# Antibody mutations at an aromatic, acidic chromo domain surface

A surface that mixes aromatic rings with acidic loops poses a chemical problem: a binder must cover the rings without stripping water from carboxylates that it cannot pair. Here that surface belongs to a chromo domain-containing protein from Caenorhabditis japonica, and the binder is an antibody Fv.

Target sequence: MYEVERIIAHRLTDDLYLLVRWSGYGPADDTWELEKELRVSAIEAVTDYYNRLEKSEKLELIKQLREKMAENEALVRKSEKKRR

Starting Fv: VH: QVQLQQSDAELVKPGASVKISCKASGYRSPFLSIHWVKQKPEQGLEWIGYIRVGYGSTKYNEKFKGKATLTADKSSSTAYMQLNSLTSEDSAVYFCKMFPFDYWGQGTTLTVSS VL: DIVMTQSQKFMSTSLGNRVSVTCKASQNLGNPLAWFQQKPGQSPKTLIYSASKRASGVPDRFTGSGSGTDFTLTINNVQSEDLAEYFCQQHYDGTKTFGGGTKLEIK

Co-folded model of the target and the binder:
């Protein structure tokens, strides 16, 4: 993996993704990577990104993560009910 | 273990089209960036373009616009390159490469012969 | 387009020697330059990116230097497995142009 220069953005879909600026590459080469994998390989860049978020942005991300957790819990209950 | 598996070698006639595939396995992100590179024996390497498999967005080297069309199937993590109106100048080995990782496909040899 | 020039198409050396492969850009790049190694019958492999940064798993006997228009890949203590063709590539803009390549022979 190339060196991470900085994290540009985040996106929560099926999982949490971070948009990565790679060292020595421009915006055209930015890629979305799994946040959980970047926490292992590039923890300093990930931490820097979270520190750059405004408080309201952090709260909105936390809210979205909680909503995703609630959706997953409902899906698990639904699939368990179908198996009965 | 990440792998890029390319489709088999092709022998085709001038004027035909060919579609080369590049299947990613062992990579968990749906947001693959797949680059394509042409290698002619005496002329070195040329960058063709890339596709972001998850989005379908592409960028082309201007020299290959109209010659190459990059597509993808997100569900199978497979990128495709179609080459149109083939001539002997299109005879080459074509590689796919994942970015930002250094994973390359094994290459697909295309021979365009009268 | 940015033209990348490798003026030496062929180079020959002996085991243990130091060799330098050069690459010149038609315009000032700064640092966005990569070096690739391609052994006979194999896919290319990234050695260096951003002019001087080694890719994962690349031995420290491979070093990249230079900035702007003049770039050098240096191979110290040449080994028999270094028999390959070496390409530079600019990754400054979206055209990502390659140099013509330098084939290294080991006597």
């Amino acid at each position: 993996m190339y060196e991470v220069e900085r994290i540009i953005a985040h996106r929560l879909t099926d999982d949490l993704y971070l948009l990565v600026r790679w060292s020595g590459y421009g915006p055209a080469d930015d890629t979305w990577e799994l946040e959980k994998e970047l926490r292992v390989s590039a923890i300093e860049a990930v931490t820097d990104y979270y520190n750059r978020l405004e408080k309201s942005e952090k709260l909105e991300l936390i809210k979205q993560l909680r909503e995703k957790m609630a959706e997953n819990e409902a899906l698990v209950r639904k699939s368990e009910k179908k198996r009965r | 273990q990440v792998q890029l598996q390319q489709s088999d070698a092709e022998l085709v006639k001038p004027g035909a089209s060919v579609k080369i595939s590049c299947k990613a396995s062992g990579y968990r992100s749906p947001f693959l960036s797949i680059h394509w590179v042409k290698q002619k024996p005496e002329q070195g390497l040329e960058w063709i373009g890339y596709i972001r498999v998850g989005y379908g967005s592409t960028k082309y080297n201007e020299k290959f616009k109209g010659k190459a069309t990059l597509t993808a199937d997100k569900s199978s993590s497979t990128a495709y390159m179609q080459l149109n109106s083939l001539t002997s100048e299109d005879s080459a080995v074509y590689f796919c490469k994942m970015f930002p990782f250094d994973y390359w496909g094994q290459g697909t040899t295309l021979t365009v012969s009268s | 387009d940015i033209v990348m020039t490798q003026s030496q198409k062929f180079m020959s050396t002996s085991l243990g020697n130091r060799v330098s492969v050069t690459c010149k850009a038609s315009q000032n790049l700064g640092n966005p330059l990569a070096w690739f190694q391609q052994k006979p019958g194999q896919s290319p492999k990234t050695l260096i990116y951003s002019a001087s940064k080694r890719a994962s798993g690349v031995p420290d006997r491979f070093t990249g230097s230079g900035s702007g228009t003049d770039f050098t890949l240096t191979i110290n203590n040449v080994q028999s497995e270094d028999l390959a063709e070496y390409f530079c590539q600019q990754h400054y803009d979206g055209t990502k142009t390659f140099g013509g390549g330098t084939k290294l022979e080991i006597k």

All structures and outcomes reflect a prediction model's view of the interface, not laboratory measurements. Numbering is sequential along each chain. Binder residues are marked VH or VL, and unmarked residues belong to the target. Each design is built on and compared with the baseline, the best design so far. The initial baseline is the starting Fv, which has no reliable binding pose.

## VH Arg28Thr + Phe31His + Phe99Asn; VL His91Tyr

For this variant, predicted affinity declines, and the mutations are dropped. Two VH phenylalanines give way to more polar residues, but neither Fv docks convincingly, so contacts cannot explain the decline.

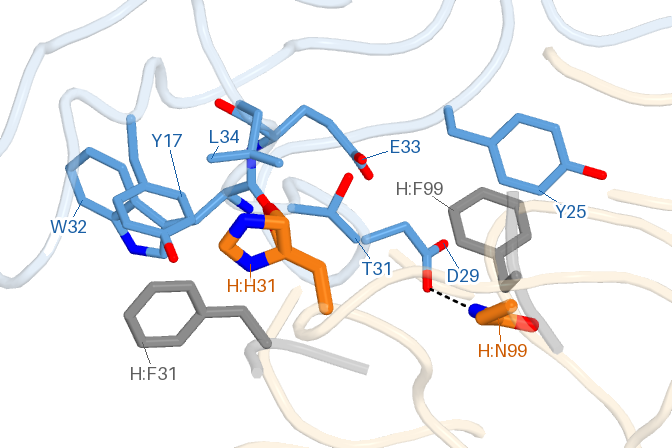
VH Phe31His + Phe99Asn (old side chains gray, new orange) with target Tyr17, Tyr25, Asp29, Thr31, Trp32, Glu33 and Leu34 (blue). The close-ups each come from a single predicted structure, whose polar contacts are dashed; the description keeps to bonds found in a majority of the models.

## VH Pro30His + Arg52Lys; VL His91Thr + Tyr92Ser

With these mutations, the complex is expected to be more stable, and the design becomes the baseline. A defined pose emerges: VH Lys52 hydrogen-bonds to the backbone of Ala28 and Asp30, while VL Thr91 bonds to the Gly24 backbone and rests against Tyr25. VH His30 grazes Asp14 and Tyr17, and VL Ser92 has no lasting contact. Backbone recognition may anchor the Fv, although no mutation can be credited individually.

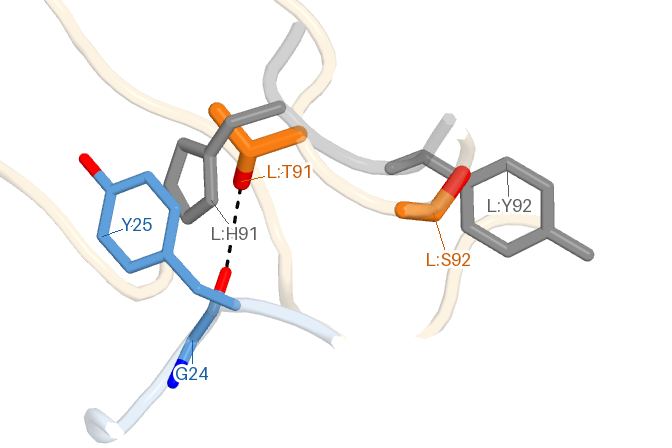
VL His91Thr + Tyr92Ser with target Gly24 and Tyr25.

## VL Gly30Asp + Lys96Arg

The modelled interface binds far better, and both mutations are kept. VL Arg96 preserves the lysine's salt bridge to Asp29 and adds packing against Tyr25, plausibly because its flat guanidinium suits both a carboxylate and a ring. VL Asp30, like the glycine, makes no persistent contact but could contribute indirectly. Elsewhere, VL Ser50 gains packing with Ser23, while VH Tyr50 and VL Thr91 lose hydrogen bonds to the target backbone.

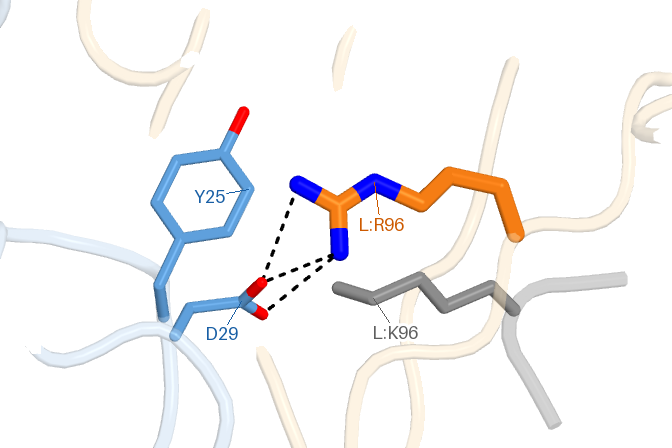
VL Lys96Arg with target Tyr25 and Asp29.

## VH Phe31His + Phe99Asp + Phe101His

This variant is predicted to be a severely compromised binder and is discarded. In the baseline, VH Phe31 lies against Tyr17 and Trp32, VH Phe101 against Met1, and VH Phe99 among Tyr2, Trp22, Tyr25, Asp29 and Thr31. The variant has no dependable pose. Burying a carboxylate among rings and beside Asp29 is probably costly.

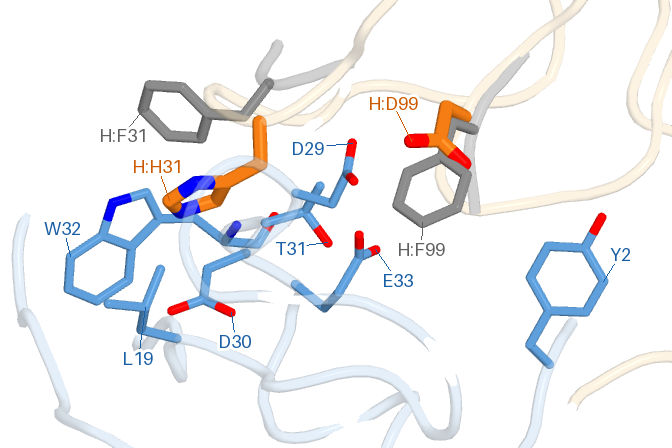
VH Phe31His + Phe99Asp, overlaid on the baseline pose, with target Tyr2, Leu19 and Asp29 through Glu33.

## VH Arg28Asp + Lys52Phe; VL Asp93Ile

The computed complex binds much less tightly than the baseline, which stands. Phenylalanine cannot supply the hydrogen bond from VH Lys52 to the Ala28 backbone, one possible reason the pose becomes uncertain. VH Arg28 and VL Asp93 make only glancing contacts beforehand, though their charges may matter.

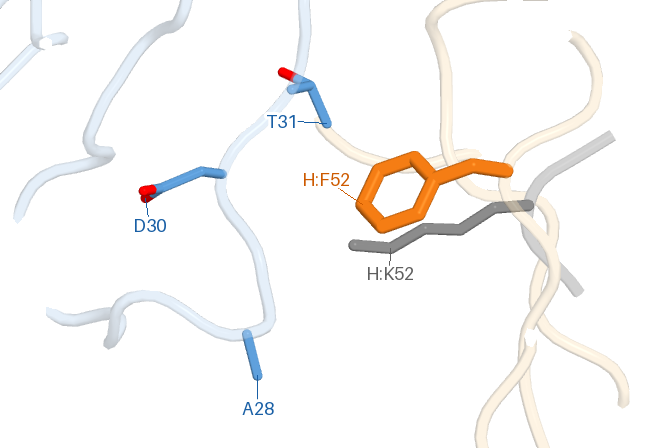
VH Lys52Phe with target Ala28, Asp30 and Thr31.

## VH Phe99Ser + Phe101His; VL Pro32Tyr

The predicted hold on the target is looser, so the baseline is unchanged. The Fv docks differently: VH Ser99 hydrogen-bonds to Tyr25, VH His101 bonds to the backbone of Met1 and Tyr2, and VL Tyr32 covers Tyr25, Gly26 and Pro27, whereas the proline meets Gly24. These contacts apparently fail to repay the lost packing of VH Phe99.

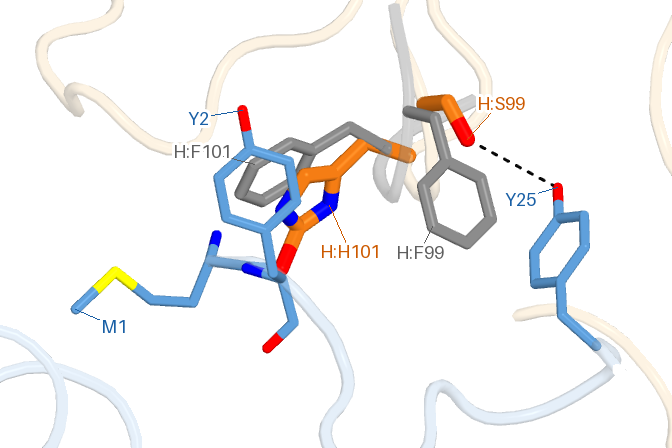
VH Phe99Ser + Phe101His with target Met1, Tyr2 and Tyr25, the old binder overlaid on the new pose.

## VH Tyr55Asn + Pro100Gly; VL Asp93Asn

Predicted affinity declines, and the mutations are set aside. VH Tyr55 hydrogen-bonds to Arg11 and Trp32, but the shorter asparagine engages neither. VH Gly100 keeps the backbone bond to Tyr2 yet loses the proline's packing against Trp22. VL Asn93 still skims Ala28, while other VL packing at Ser23 and Tyr25 disappears. These losses seem to outweigh new contacts from VH Tyr27 to Leu34 and Glu37.

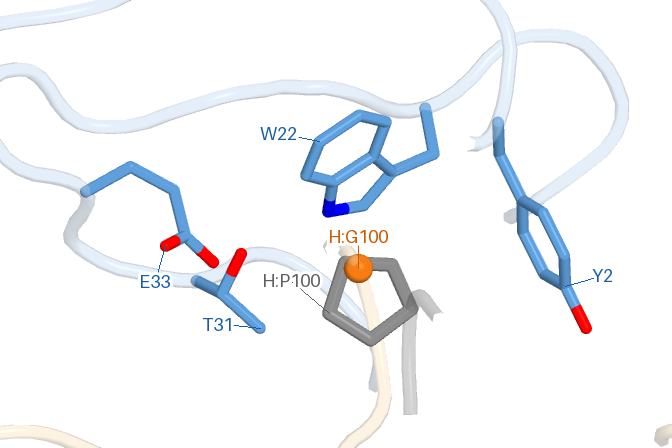
VH Pro100Gly with target Tyr2, Trp22, Thr31 and Glu33.

## VH Arg28Thr + Phe99Asn; VL Thr91Tyr

With these mutations, the complex is expected to be far less stable, and none is retained. No clear pose remains. Asparagine may be too small and polar to replace VH Phe99 among the target's rings, and tyrosine may crowd Tyr25 where VL Thr91 fits.

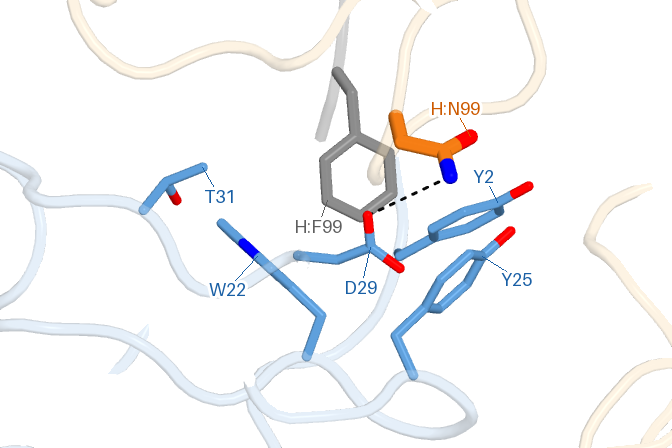
VH Phe99Asn with target Tyr2, Trp22, Tyr25, Asp29 and Thr31.

## VH Tyr55Lys; VL Gly94Phe

The modelled interface binds far worse, leaving the baseline in place. Lysine removes the VH ring lying against Trp32 and could repel Arg11. VL Gly94 sits close to Ala28 and Asp29, perhaps without room for a phenyl group. With no trustworthy pose, both explanations are tentative.

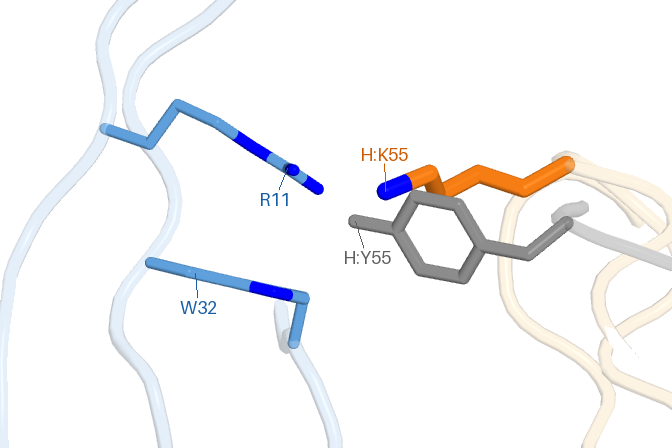
VH Tyr55Lys with target Arg11 and Trp32.

## VH Lys52Val + Pro100Val; VL Asn31Ile

This variant behaves in the model as a much poorer binder and is not carried forward. Its pose is unresolved. The valines remove the VH amine that bonds to Ala28 and the rigid proline beside Trp22, while isoleucine replaces a VL amide against Tyr25. Added hydrophobicity seems a poor substitute for that geometry.

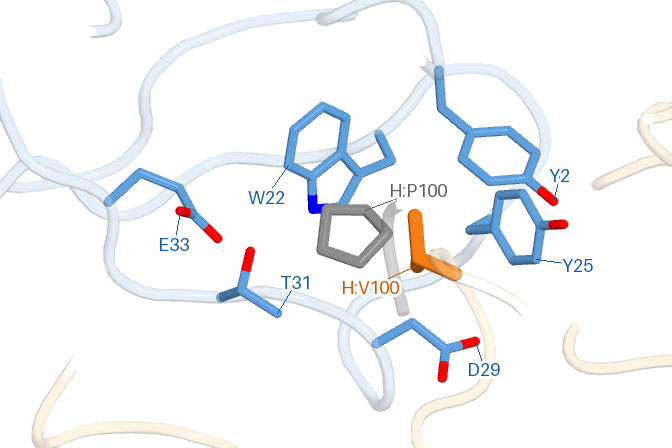
VH Pro100Val with target Tyr2, Trp22, Tyr25, Asp29, Thr31 and Glu33.

## VH Phe31Leu + Tyr55Arg + Lys97Ser + Phe99Tyr

The complex is predicted to bind far less tightly, and the baseline stays. The Fv cannot be placed reliably. Losing the VH Phe31 and VH Tyr55 rings may uncover Trp32, and the VH Tyr99 hydroxyl may fit poorly among the target's aromatics. The replaced VH Lys97 only brushes Tyr2.

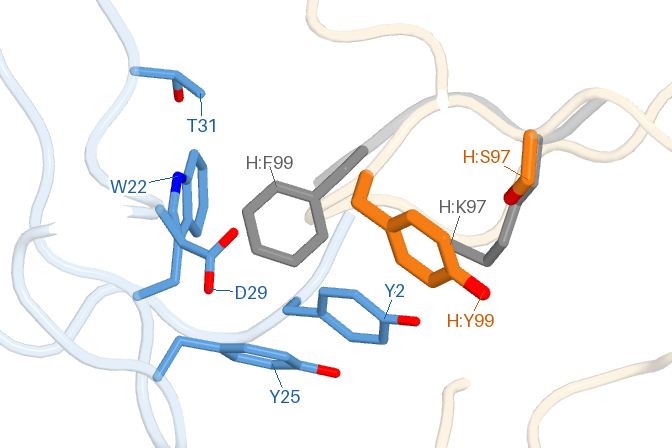
VH Phe99Tyr + Lys97Ser, overlaid on the baseline pose, with target Tyr2, Trp22, Tyr25, Asp29 and Thr31.

## VH Phe101His; VL Pro32Ala + Arg54Leu

The computed hold on the target is firmer, making this the new baseline. VH His101 packs against Met1 as the phenylalanine does, VL Ala32 touches Gly24 more lightly, and VL position 54 remains out of steady contact. VL Thr91 regains its bond to the Gly24 backbone, while VH Pro100 and VL Thr46 lose bonds to Tyr2. These contacts do not clearly explain the gain.

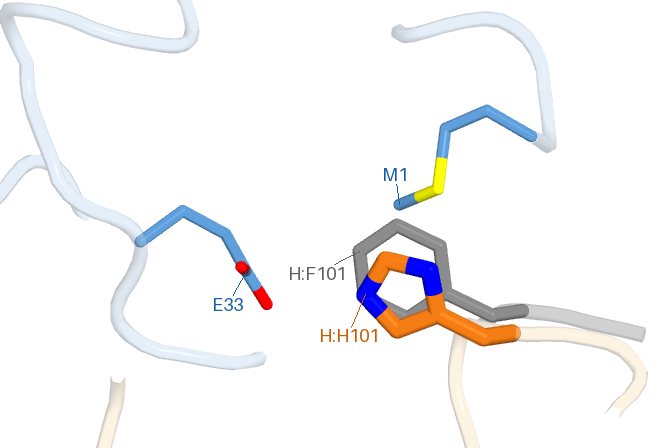
VH Phe101His with target Met1 and Glu33.

## VH Phe31Tyr + Tyr55Phe + Phe99Leu; VL Ser50Tyr

Predicted affinity declines sharply, and the design is discarded. No credible pose survives. Although conservative, the VH mutations remove the hydroxyl that bonds to Trp32 and the ring at VH position 99. VL Ser50 hydrogen-bonds to Ser23 and the Gly24 backbone, a close fit that tyrosine probably cannot reproduce.

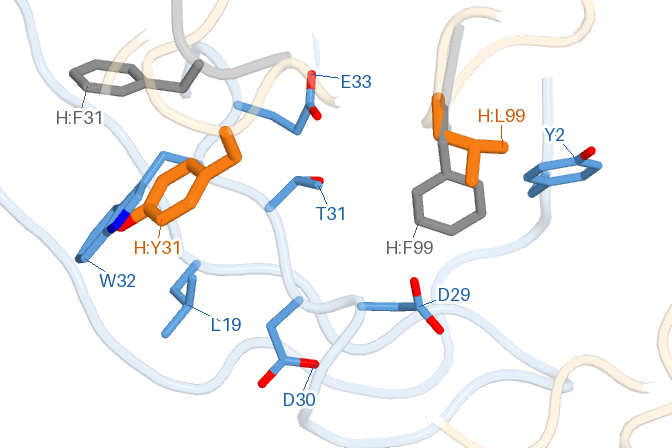
VH Phe31Tyr + Phe99Leu, overlaid on the baseline pose, with target Tyr2, Leu19 and Asp29 through Glu33.

## VH Ser33Pro + Ile34Leu + Ser57Tyr + Lys97Pro

With these mutations, the complex is expected to be more stable, and all are kept. Their direct contacts are sparse: VH Pro33 grazes Thr31, VH Pro97 gives up the lysine's bond to Tyr2, and the others make no steady contact. Elsewhere, VH Arg28 gains salt bridges to Asp14 and Asp15, and VH Tyr27 packs against Glu33. The prolines may reshape the loops, with these gains offsetting lost contacts from VH Phe31 to Tyr17, VH Phe99 to Tyr2, and the VH Tyr55 hydroxyl to Trp32.

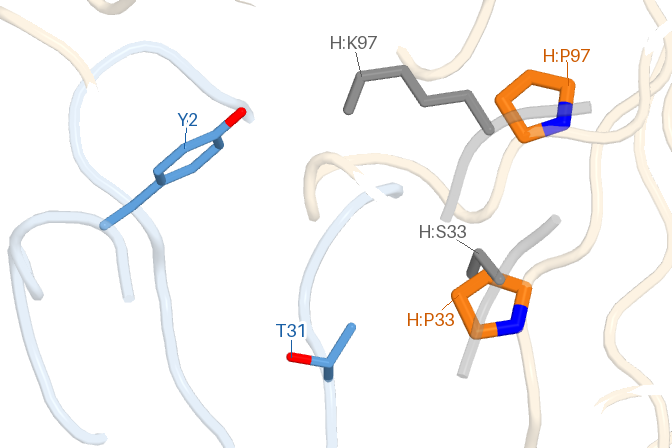
VH Lys97Pro + Ser33Pro with target Tyr2 and Thr31.

## VH His30Gln; VL Ser50Asp + Lys53Val + Asp93Arg

The modelled interface binds much worse, so the baseline is retained. There, VH His30 nestles among Arg11, Thr13, Tyr17 and Trp32, and VL Lys53 forms a salt bridge with Glu3. The variant lacks a settled pose. Glutamine may pack less well than the imidazole, while removing VL Lys53 and adding VL Asp50 could disfavor the approach to Glu3.

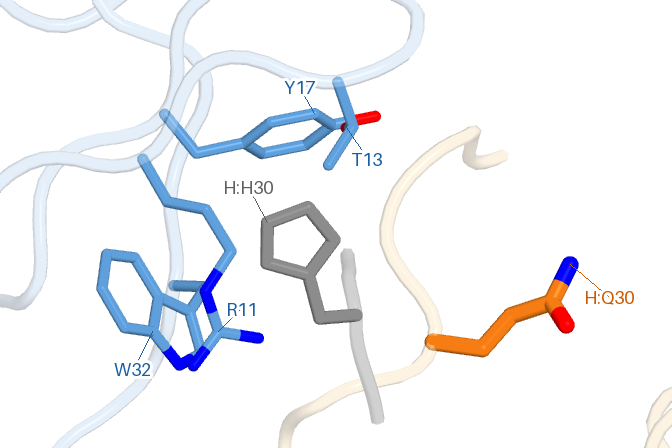
VH His30Gln, overlaid on the baseline pose, with target Arg11, Thr13, Tyr17 and Trp32.

## VH Pro100Phe + Asp102Gln; VL Ser92Ala + Arg96Asn

This variant is predicted to be a greatly weakened binder and is dropped. Its docking is uncertain. Phenylalanine may overfill the space VH Pro100 occupies among Tyr2, Trp22, Tyr25 and Asp29, and neutral VL Asn96 cannot form the salt bridge to Asp29. The other replaced residues make only marginal contacts.

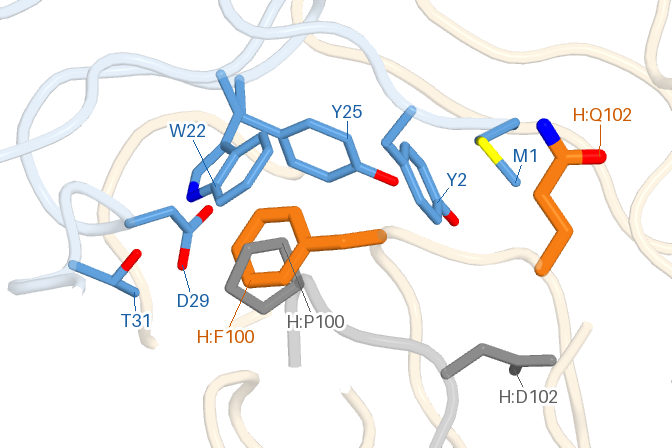
VH Pro100Phe + Asp102Gln with target Met1, Tyr2, Trp22, Tyr25, Asp29 and Thr31.

## The resulting design and the target's preferences

The best design carries VH Pro30His + Ser33Pro + Ile34Leu + Arg52Lys + Ser57Tyr + Lys97Pro + Phe101His and VL Gly30Asp + Pro32Ala + Arg54Leu + His91Thr + Tyr92Ser + Lys96Arg. It has a confidently modelled interface and is predicted to bind far better than the starting Fv.

Final Fv: VH: QVQLQQSDAELVKPGASVKISCKASGYRSHFLPLHWVKQKPEQGLEWIGYIKVGYGYTKYNEKFKGKATLTADKSSSTAYMQLNSLTSEDSAVYFCPMFPHDYWGQGTTLTVSS VL: DIVMTQSQKFMSTSLGNRVSVTCKASQNLDNALAWFQQKPGQSPKTLIYSASKLASGVPDRFTGSGSGTDFTLTINNVQSEDLAEYFCQQTSDGTRTFGGGTKLEIK

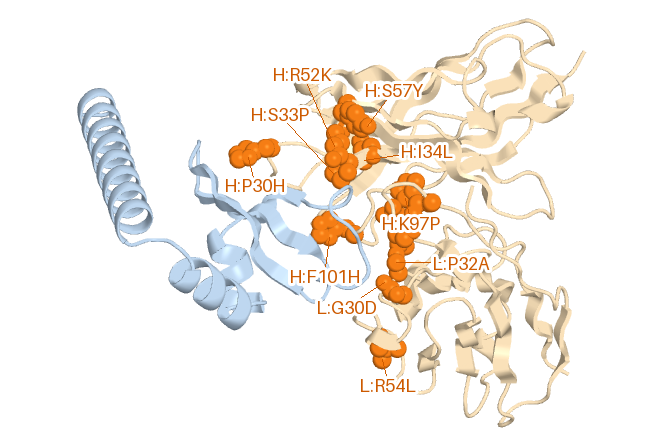
The final complex, with the target pale blue, the binder pale orange and mutated side chains as orange spheres.

The predictions favor rings against the target's aromatics: VH His30 and VH Phe31 at Trp32, compact VH Pro100 and VH His101 at Trp22, and VL Tyr49 at Tyr2 and Tyr25. They favor cations at the surrounding acids, pairing VH Arg28 with Asp14 and Asp15, VL Lys53 with Glu3, and VL Arg96 with Asp29. Hydrogen bonds complete the fit, from VH Lys52 to the Ala28 backbone, from VH Tyr27 to Glu33, and from small hydroxyl residues at VH 29, VL 50 and VL 91.

Because mutations come in groups, individual penalties remain inferences. The predictions argue against bulky replacements at VL 50, 91 and 94, removing paired cations, and exchanging VH Tyr55 or VH Pro100. Every design replacing VH Phe99 also fares worse, although that residue is not a principal contact in the final complex.